# Minibinder design against the SIS domain of KpsF

A histidine near the end of a helix stands out at the rim of a largely hydrophobic site on the SIS domain of KpsF, an arabinose 5-phosphate isomerase from Escherichia coli O6:H1.

Target sequence: VLNLIMNCKGHVILSGMGKSGHVGRKISATLASTGTPSFFIHPAEAFHGDLGMITPYDLLILISASGETDEILKLVPSLKNFGNRIIAITNNGNSTLAKNADAVLELHMANETCPNNLAPTTSTTLTMAIGDALAIAMIHQRKF

Starting minibinder, 64 residues: QTREELLEEMEFELRAAAQEKIEERAEENGRDEITDDDLFEVVKSVQELFNEYEERLKEIDKKQ

Computed backbone of the complex, before any changes:
Amino acid sequence: VLNLIMNCKGHVILSGMGKSGHVGRKISATLASTGTPSFFIHPAEAFHGDLGMITPYDLLILISASGETDEILKLVPSLKNFGNRIIAITNNGNSTLAKNADAVLELHMANETCPNNLAPTTSTTLTMAIGDALAIAMIHQRKF
Amino acid sequence: QTREELLEEMEFELRAAAQEKIEERAEENGRDEITDDDLFEVVKSVQELFNEYEERLKEIDKKQ
Repeated sequence: VLNLIMNCKGHVILSGMGKSGHVGRKISATLASTGTPSFFIHPAEAFHGDLGMITPYDLLILISASGETDEILKLVPSLKNFGNRIIAITNNGNSTLAKNADAVLELHMANETCPNNLAPTTSTTLTMAIGDALAIAMIHQRKF
Repeated sequence: QTREELLEEMEFELRAAAQEKIEERAEENGRDEITDDDLFEVVKSVQELFNEYEERLKEIDKKQ
């Protein structure tokens, strides 16, 4: 994971749907403000023609809690065809997204036994905390 | 403690832990020596704290 980001010659581009999109936007802003060139692209906008904004030197971080989000998965064939490397952030290391990624940040959550079934909200909180850890690790790496 | 208060505490504490634990590793290893192994250990620690909060949320839901 850290090696892919350190070796990236372009931008670290984050993408995700819904609440994963909100987390992706925050992670990209934190990375950019801490010296890692980064931006967010919405999966639907990327699919409709914004792929021209993605260069072969860019690294993609794709966020999907299930790893089966259709809008995210639609990007993968084009990214792989252009040679872009992919980091997946997902709760499911056996998902379609994870199997097609070059590296996976898998969140090892216990069973979702909460009666209210608020998994997306709690998963988002964990993912944001992990994104913070990643950004801070990159601050230290970039200083040298 | 309300459910909403616990959720707010969880968000604050998880994010604080992630930041603090990465910084501790950087200090112990020197500024240039954050490895993937260090990152994964921080992830594991944060996930353990997350699991504790989920258990507390389950206890609140059972009582109310």

The binder's first helix follows the target helix from T122 to that histidine, H140. A loop passes target Q141 and F144, and the second helix returns across target L2, L105 and H108. All structures are predicted, and each outcome comes from comparing computed interfaces rather than from measurement. Each trial modifies the incumbent, the best design so far.

Trial 1. A18→S + A26→L + Q47→W is expected to reduce affinity and is dropped. Serine brings a hydroxyl to the small nonpolar contact at target A129 and A133, while leucine stays against target H140. Tryptophan keeps a hydrogen bond to the target H108 backbone and reaches M109, but binder V46 leaves target I130. No single substitution can be blamed.

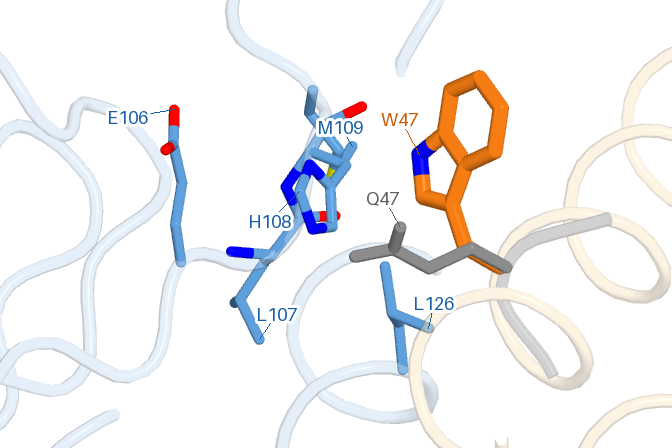
Q47→W beside target L107, H108 and M109, with the old side chain gray, the new one orange and target residues blue. Only one of the repeated predictions is pictured each time, with dashes for its possible hydrogen bonds; the discussion ignores those that don't recur across predictions.

Trial 2. A17→E + D32→N gives a slight predicted gain and becomes the incumbent. Position 17, in the first helix, has no stable target contact before or after. Loop position 32 trades its contact with target F144 for a glancing one with H140. These contacts do not explain the gain.

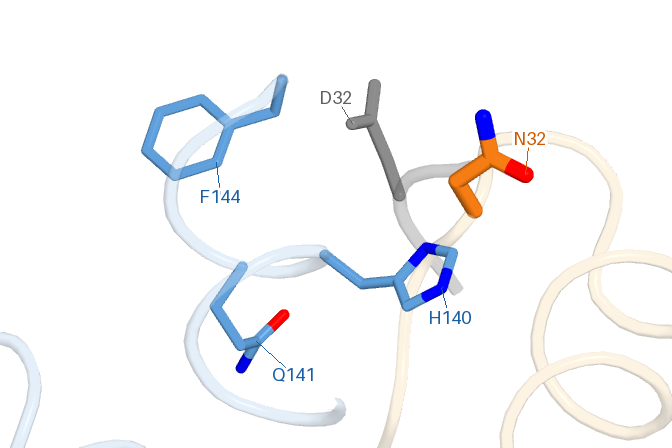
D32→N near target H140, Q141 and F144.

Trial 3. E23→D + I34→V leaves predicted binding about level, so the incumbent stays. Both shorter side chains preserve the existing contacts. Aspartate still hydrogen-bonds to target H140, and valine, in the loop, still rests against target L2, A137 and H140.

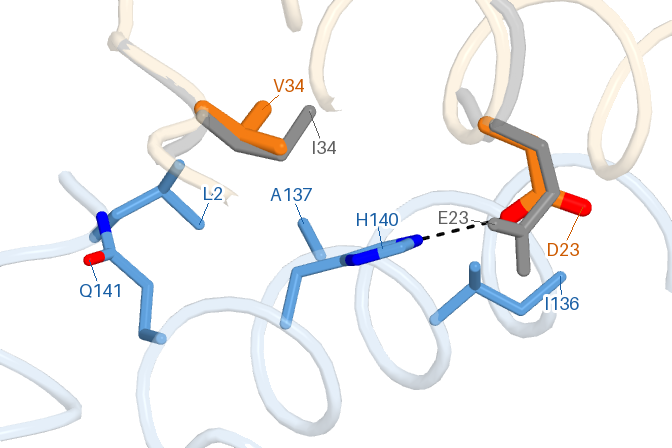
E23→D + I34→V with target L2, A137 and H140.

Trial 4. A26→P + I34→Q + F40→N is predicted to impair binding and is discarded. Position 26 loses target H140, position 34 retains only target L2, and position 40 leaves target V1 and L105. Proline may disturb the first helix, and the two amides probably suit these nonpolar surfaces poorly, but the effects cannot be separated.

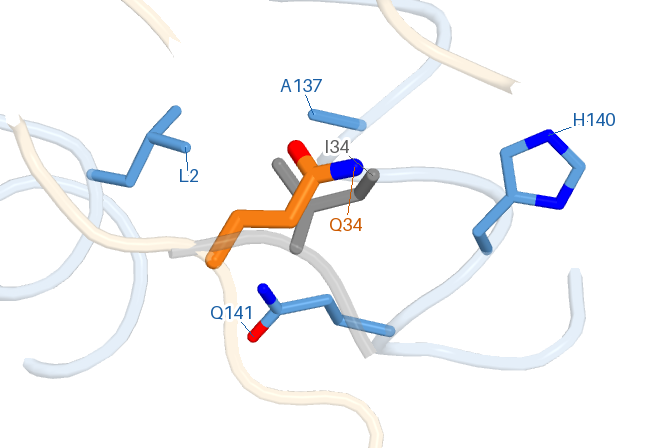
I34→Q among target L2, A137, H140 and Q141.

Trial 5. A26→Q + L57→V + D61→T comes out behind in the prediction and is not kept. Glutamine adds a hydrogen bond to target H140. Late in the second helix, however, position 57 loses faint contacts with target L118 and T122, and position 61 loses its hydrogen bond to target N116. Those losses may outweigh the new bond.

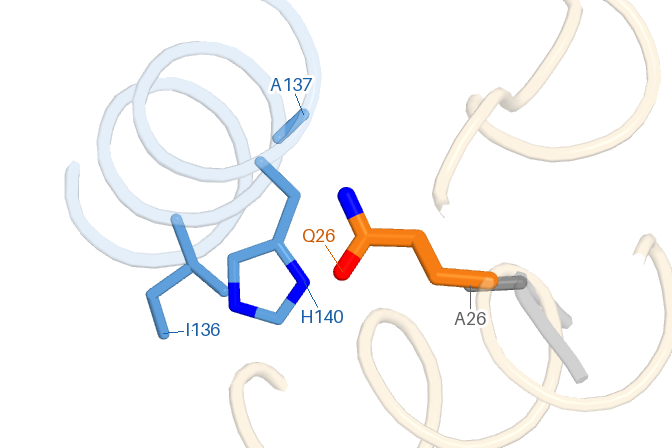
A26→Q beside target I136, A137 and H140.

Trial 6. E54→V makes little predicted difference, and the incumbent stands. This second-helix glutamate only grazes target T122, and valine makes no lasting contact, so there seems to be little to lose.

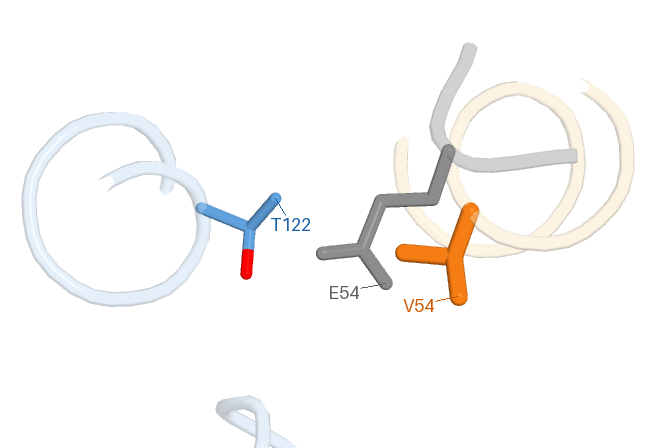
E54→V near target T122.

Trial 7. Q47→T is about neutral in the prediction and is not adopted. In mid-second helix, threonine gives up glutamine's hydrogen bond to the target H108 backbone but lies against H108 and M109. That bond therefore appears dispensable.

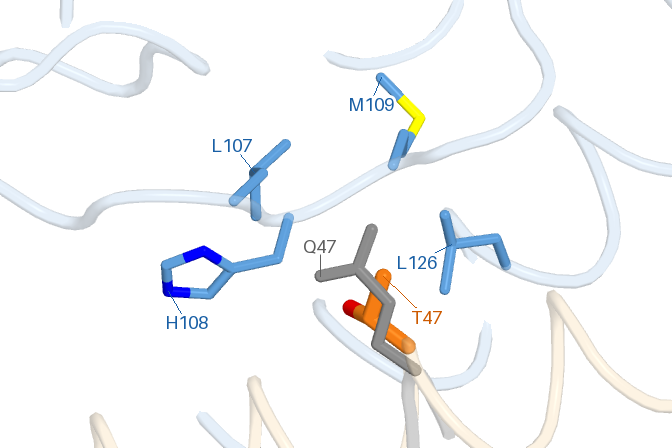
Q47→T with target L107, H108, M109 and L126.

Trial 8. D36→E + D37→E + L39→F is expected to enhance affinity, and all three are carried forward. At the start of the second helix, the longer E36 extends its hydrogen bonding from the backbone of target V1 and L2 to include N3. F39 keeps target L2, A133 and L134 and exchanges V1 for L105, while position 37 remains without steady contact. Longer reach and fuller hydrophobic packing are both plausible causes, though neither is isolated.

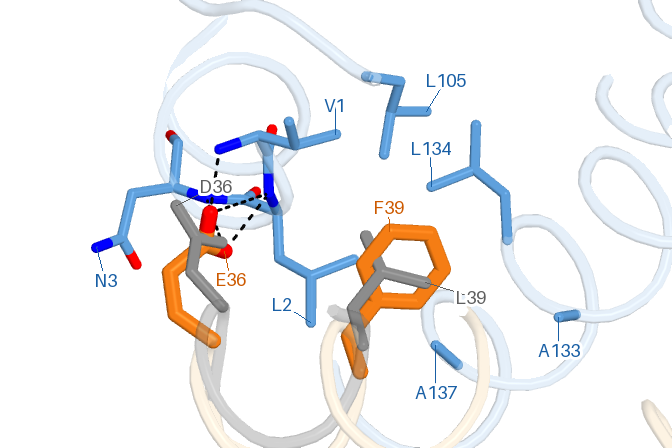
D36→E + L39→F with target V1, L2, N3, L105, A133 and L134.

Trial 9. L7→E is expected neither to help nor to hurt, and leucine stays. This first-helix position merely shifts from brushing target T122 to brushing T121. Elsewhere, target K143 gains a salt bridge with binder E33 but also nears the like charge of binder R31, effects that may cancel.

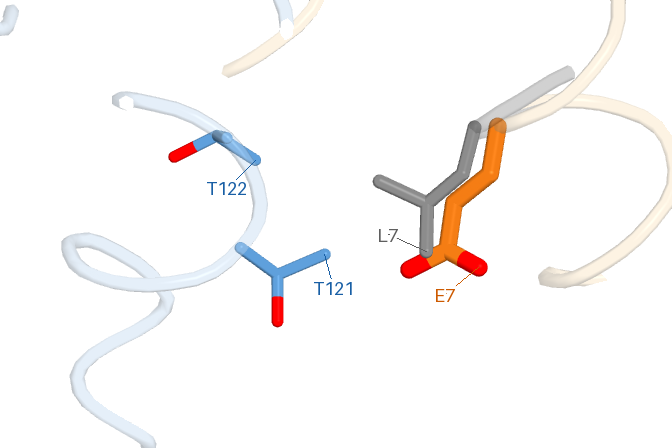
L7→E near target T121 and T122.

Trial 10. E33→P is predicted to improve binding and joins the incumbent. The loop glutamate has no persistent target contact, whereas proline sits against target F144. Proline rings pair well with aromatic faces, and the restricted backbone may also steady the loop beside binder I34.

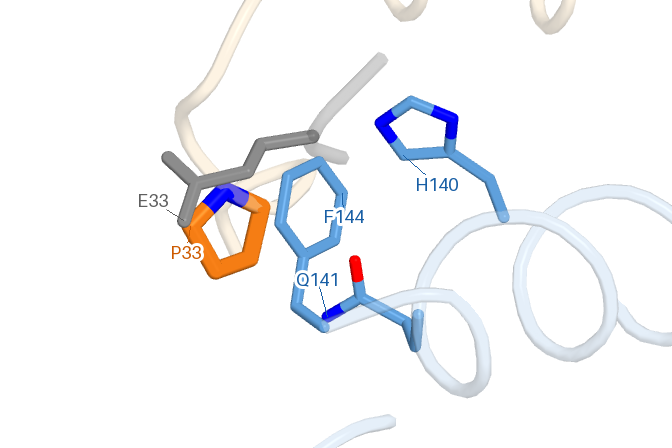
E33→P beside target H140, Q141 and F144.

Trial 11. G30→T + N32→F + E36→Q is a predicted loss and is set aside. The two larger loop residues still only skim the target. Q36 keeps hydrogen bonds to the backbone of target L2 and N3 but loses the one to V1, and binder F39 slips off target L2 and L105. A carboxylate may suit these backbone groups better than an amide, although the loop substitutions could also be responsible.

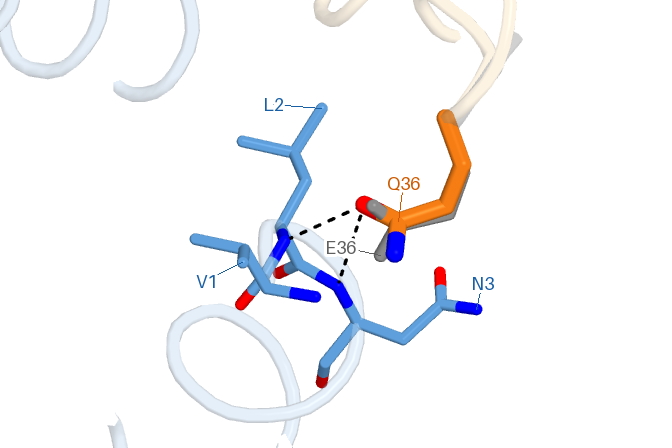
E36→Q at target V1, L2 and N3.

Trial 12. Q19→I + P33→M + Q47→T comes out roughly even in the prediction, leaving the incumbent in place. Isoleucine maintains the contact with target I136, and threonine again forgoes the bond to target H108. Methionine meets target F144 as proline does, suggesting that nonpolar contact there may matter more than rigidity.

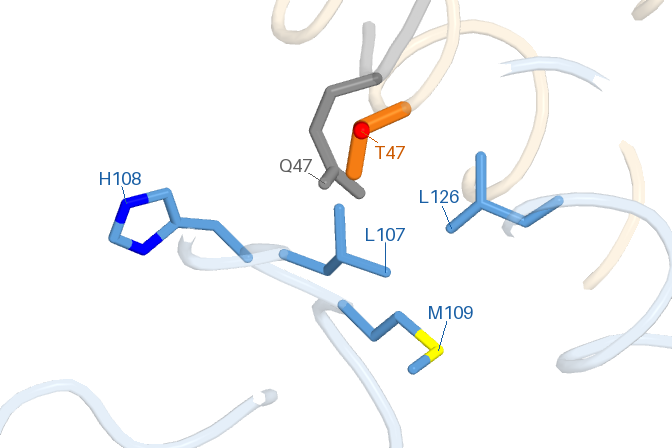
Q47→T beside target L107, H108 and M109.

Trial 13. F50→Y leaves expected affinity essentially unchanged and is not retained. The second-helix ring keeps target T122 and L126, adds M109 and S123, and forms hydrogen bonds to T122 and the A110 backbone. The cost of taking a hydroxyl out of water, or contacts lost by binder M10 and I22, may offset these additions.

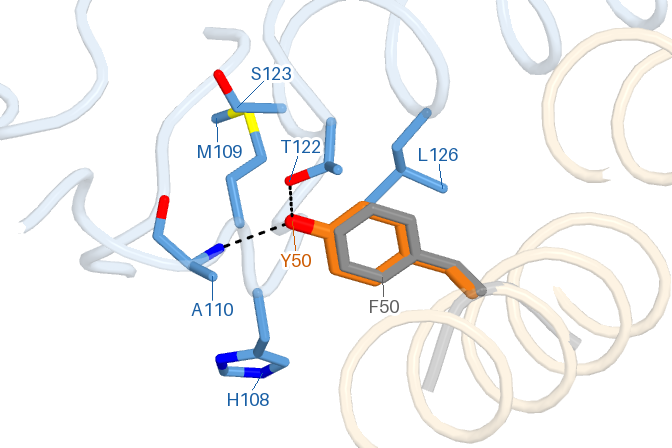
F50→Y among target M109, A110, T122, S123 and L126.

Trial 14. R25→K has no appreciable predicted effect, so arginine remains. The substitution preserves the positive charge at a first-helix position where neither side chain consistently reaches the target.

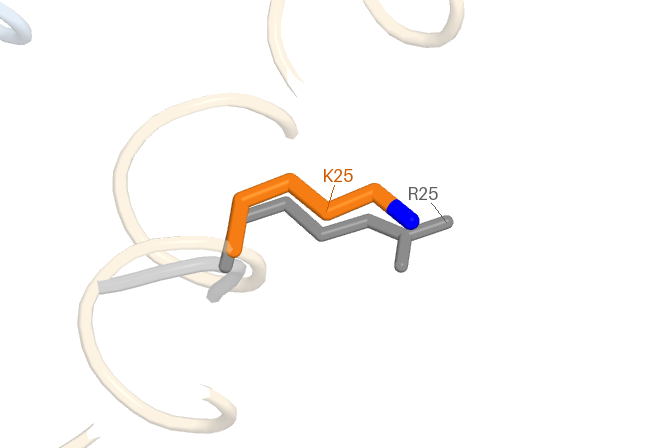
R25→K, with no target residue close enough to draw.

Trial 15. I34→L + E36→M + F50→W is expected to hurt binding severely and is rejected. Leucine loses target L2, and methionine touches only target N3, without any of glutamate's hydrogen bonds. Tryptophan keeps target T122 and L126 and bonds to the T122 backbone, while binder P33 parts from target F144. A weakened hold on the start of the target chain is a plausible cause, but the larger ring may contribute.

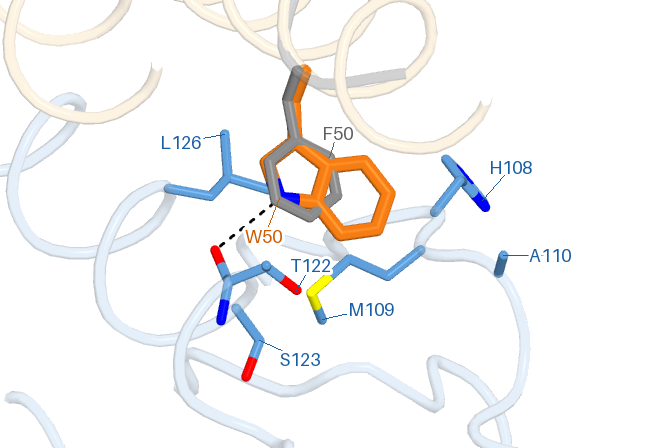
F50→W among target M109, T122 and L126.

The best design overall comes from trial 10 and carries A17→E + D32→N + E33→P + D36→E + D37→E + L39→F. It comes out far ahead of the start in the prediction, with moderate confidence in the modelled interface.

Final sequence: QTREELLEEMEFELRAEAQEKIEERAEENGRNPITEEDFFEVVKSVQELFNEYEERLKEIDKKQ

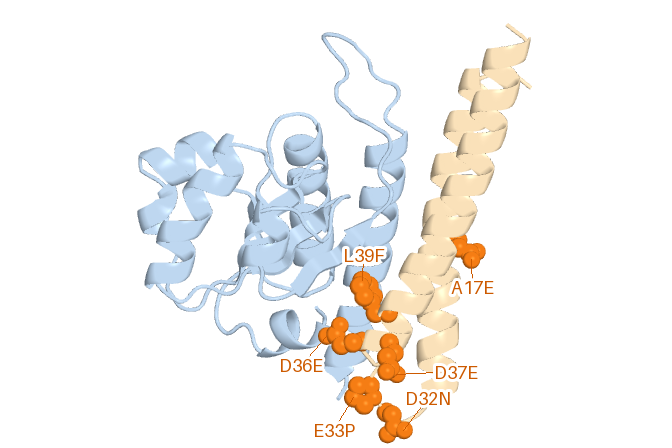
The final complex, with the target pale blue, the binder pale orange and side chains that differ from the start as orange spheres.

The predictions favor a mostly hydrophobic binding face with polar contacts at its edges. In the first helix, binder M10, L14, A18 and I22 cover the target from T122 to A137, and binder R15 forms a salt bridge with target D132. In the second, binder F39, F40, V43 and V46 cover target L2, L105, I130 and L134, with phenylalanine or tyrosine at position 50 against target T122 and L126. Around the loop, the favored choices are a nonpolar residue such as proline at 33 for target F144, isoleucine or valine at 34 for target L2 and A137, and glutamate at 36 for the backbone of target V1 to N3.

Binder positions 7, 25 and 54 tolerate the substitutions tried, and 47 accepts threonine, while extra hydrogen bonds do not by themselves ensure a predicted gain. On the evidence of combined substitutions only, the predictions favor keeping alanine at 26, avoiding polar amides at 34 and 40, and preserving the carboxylate at 36.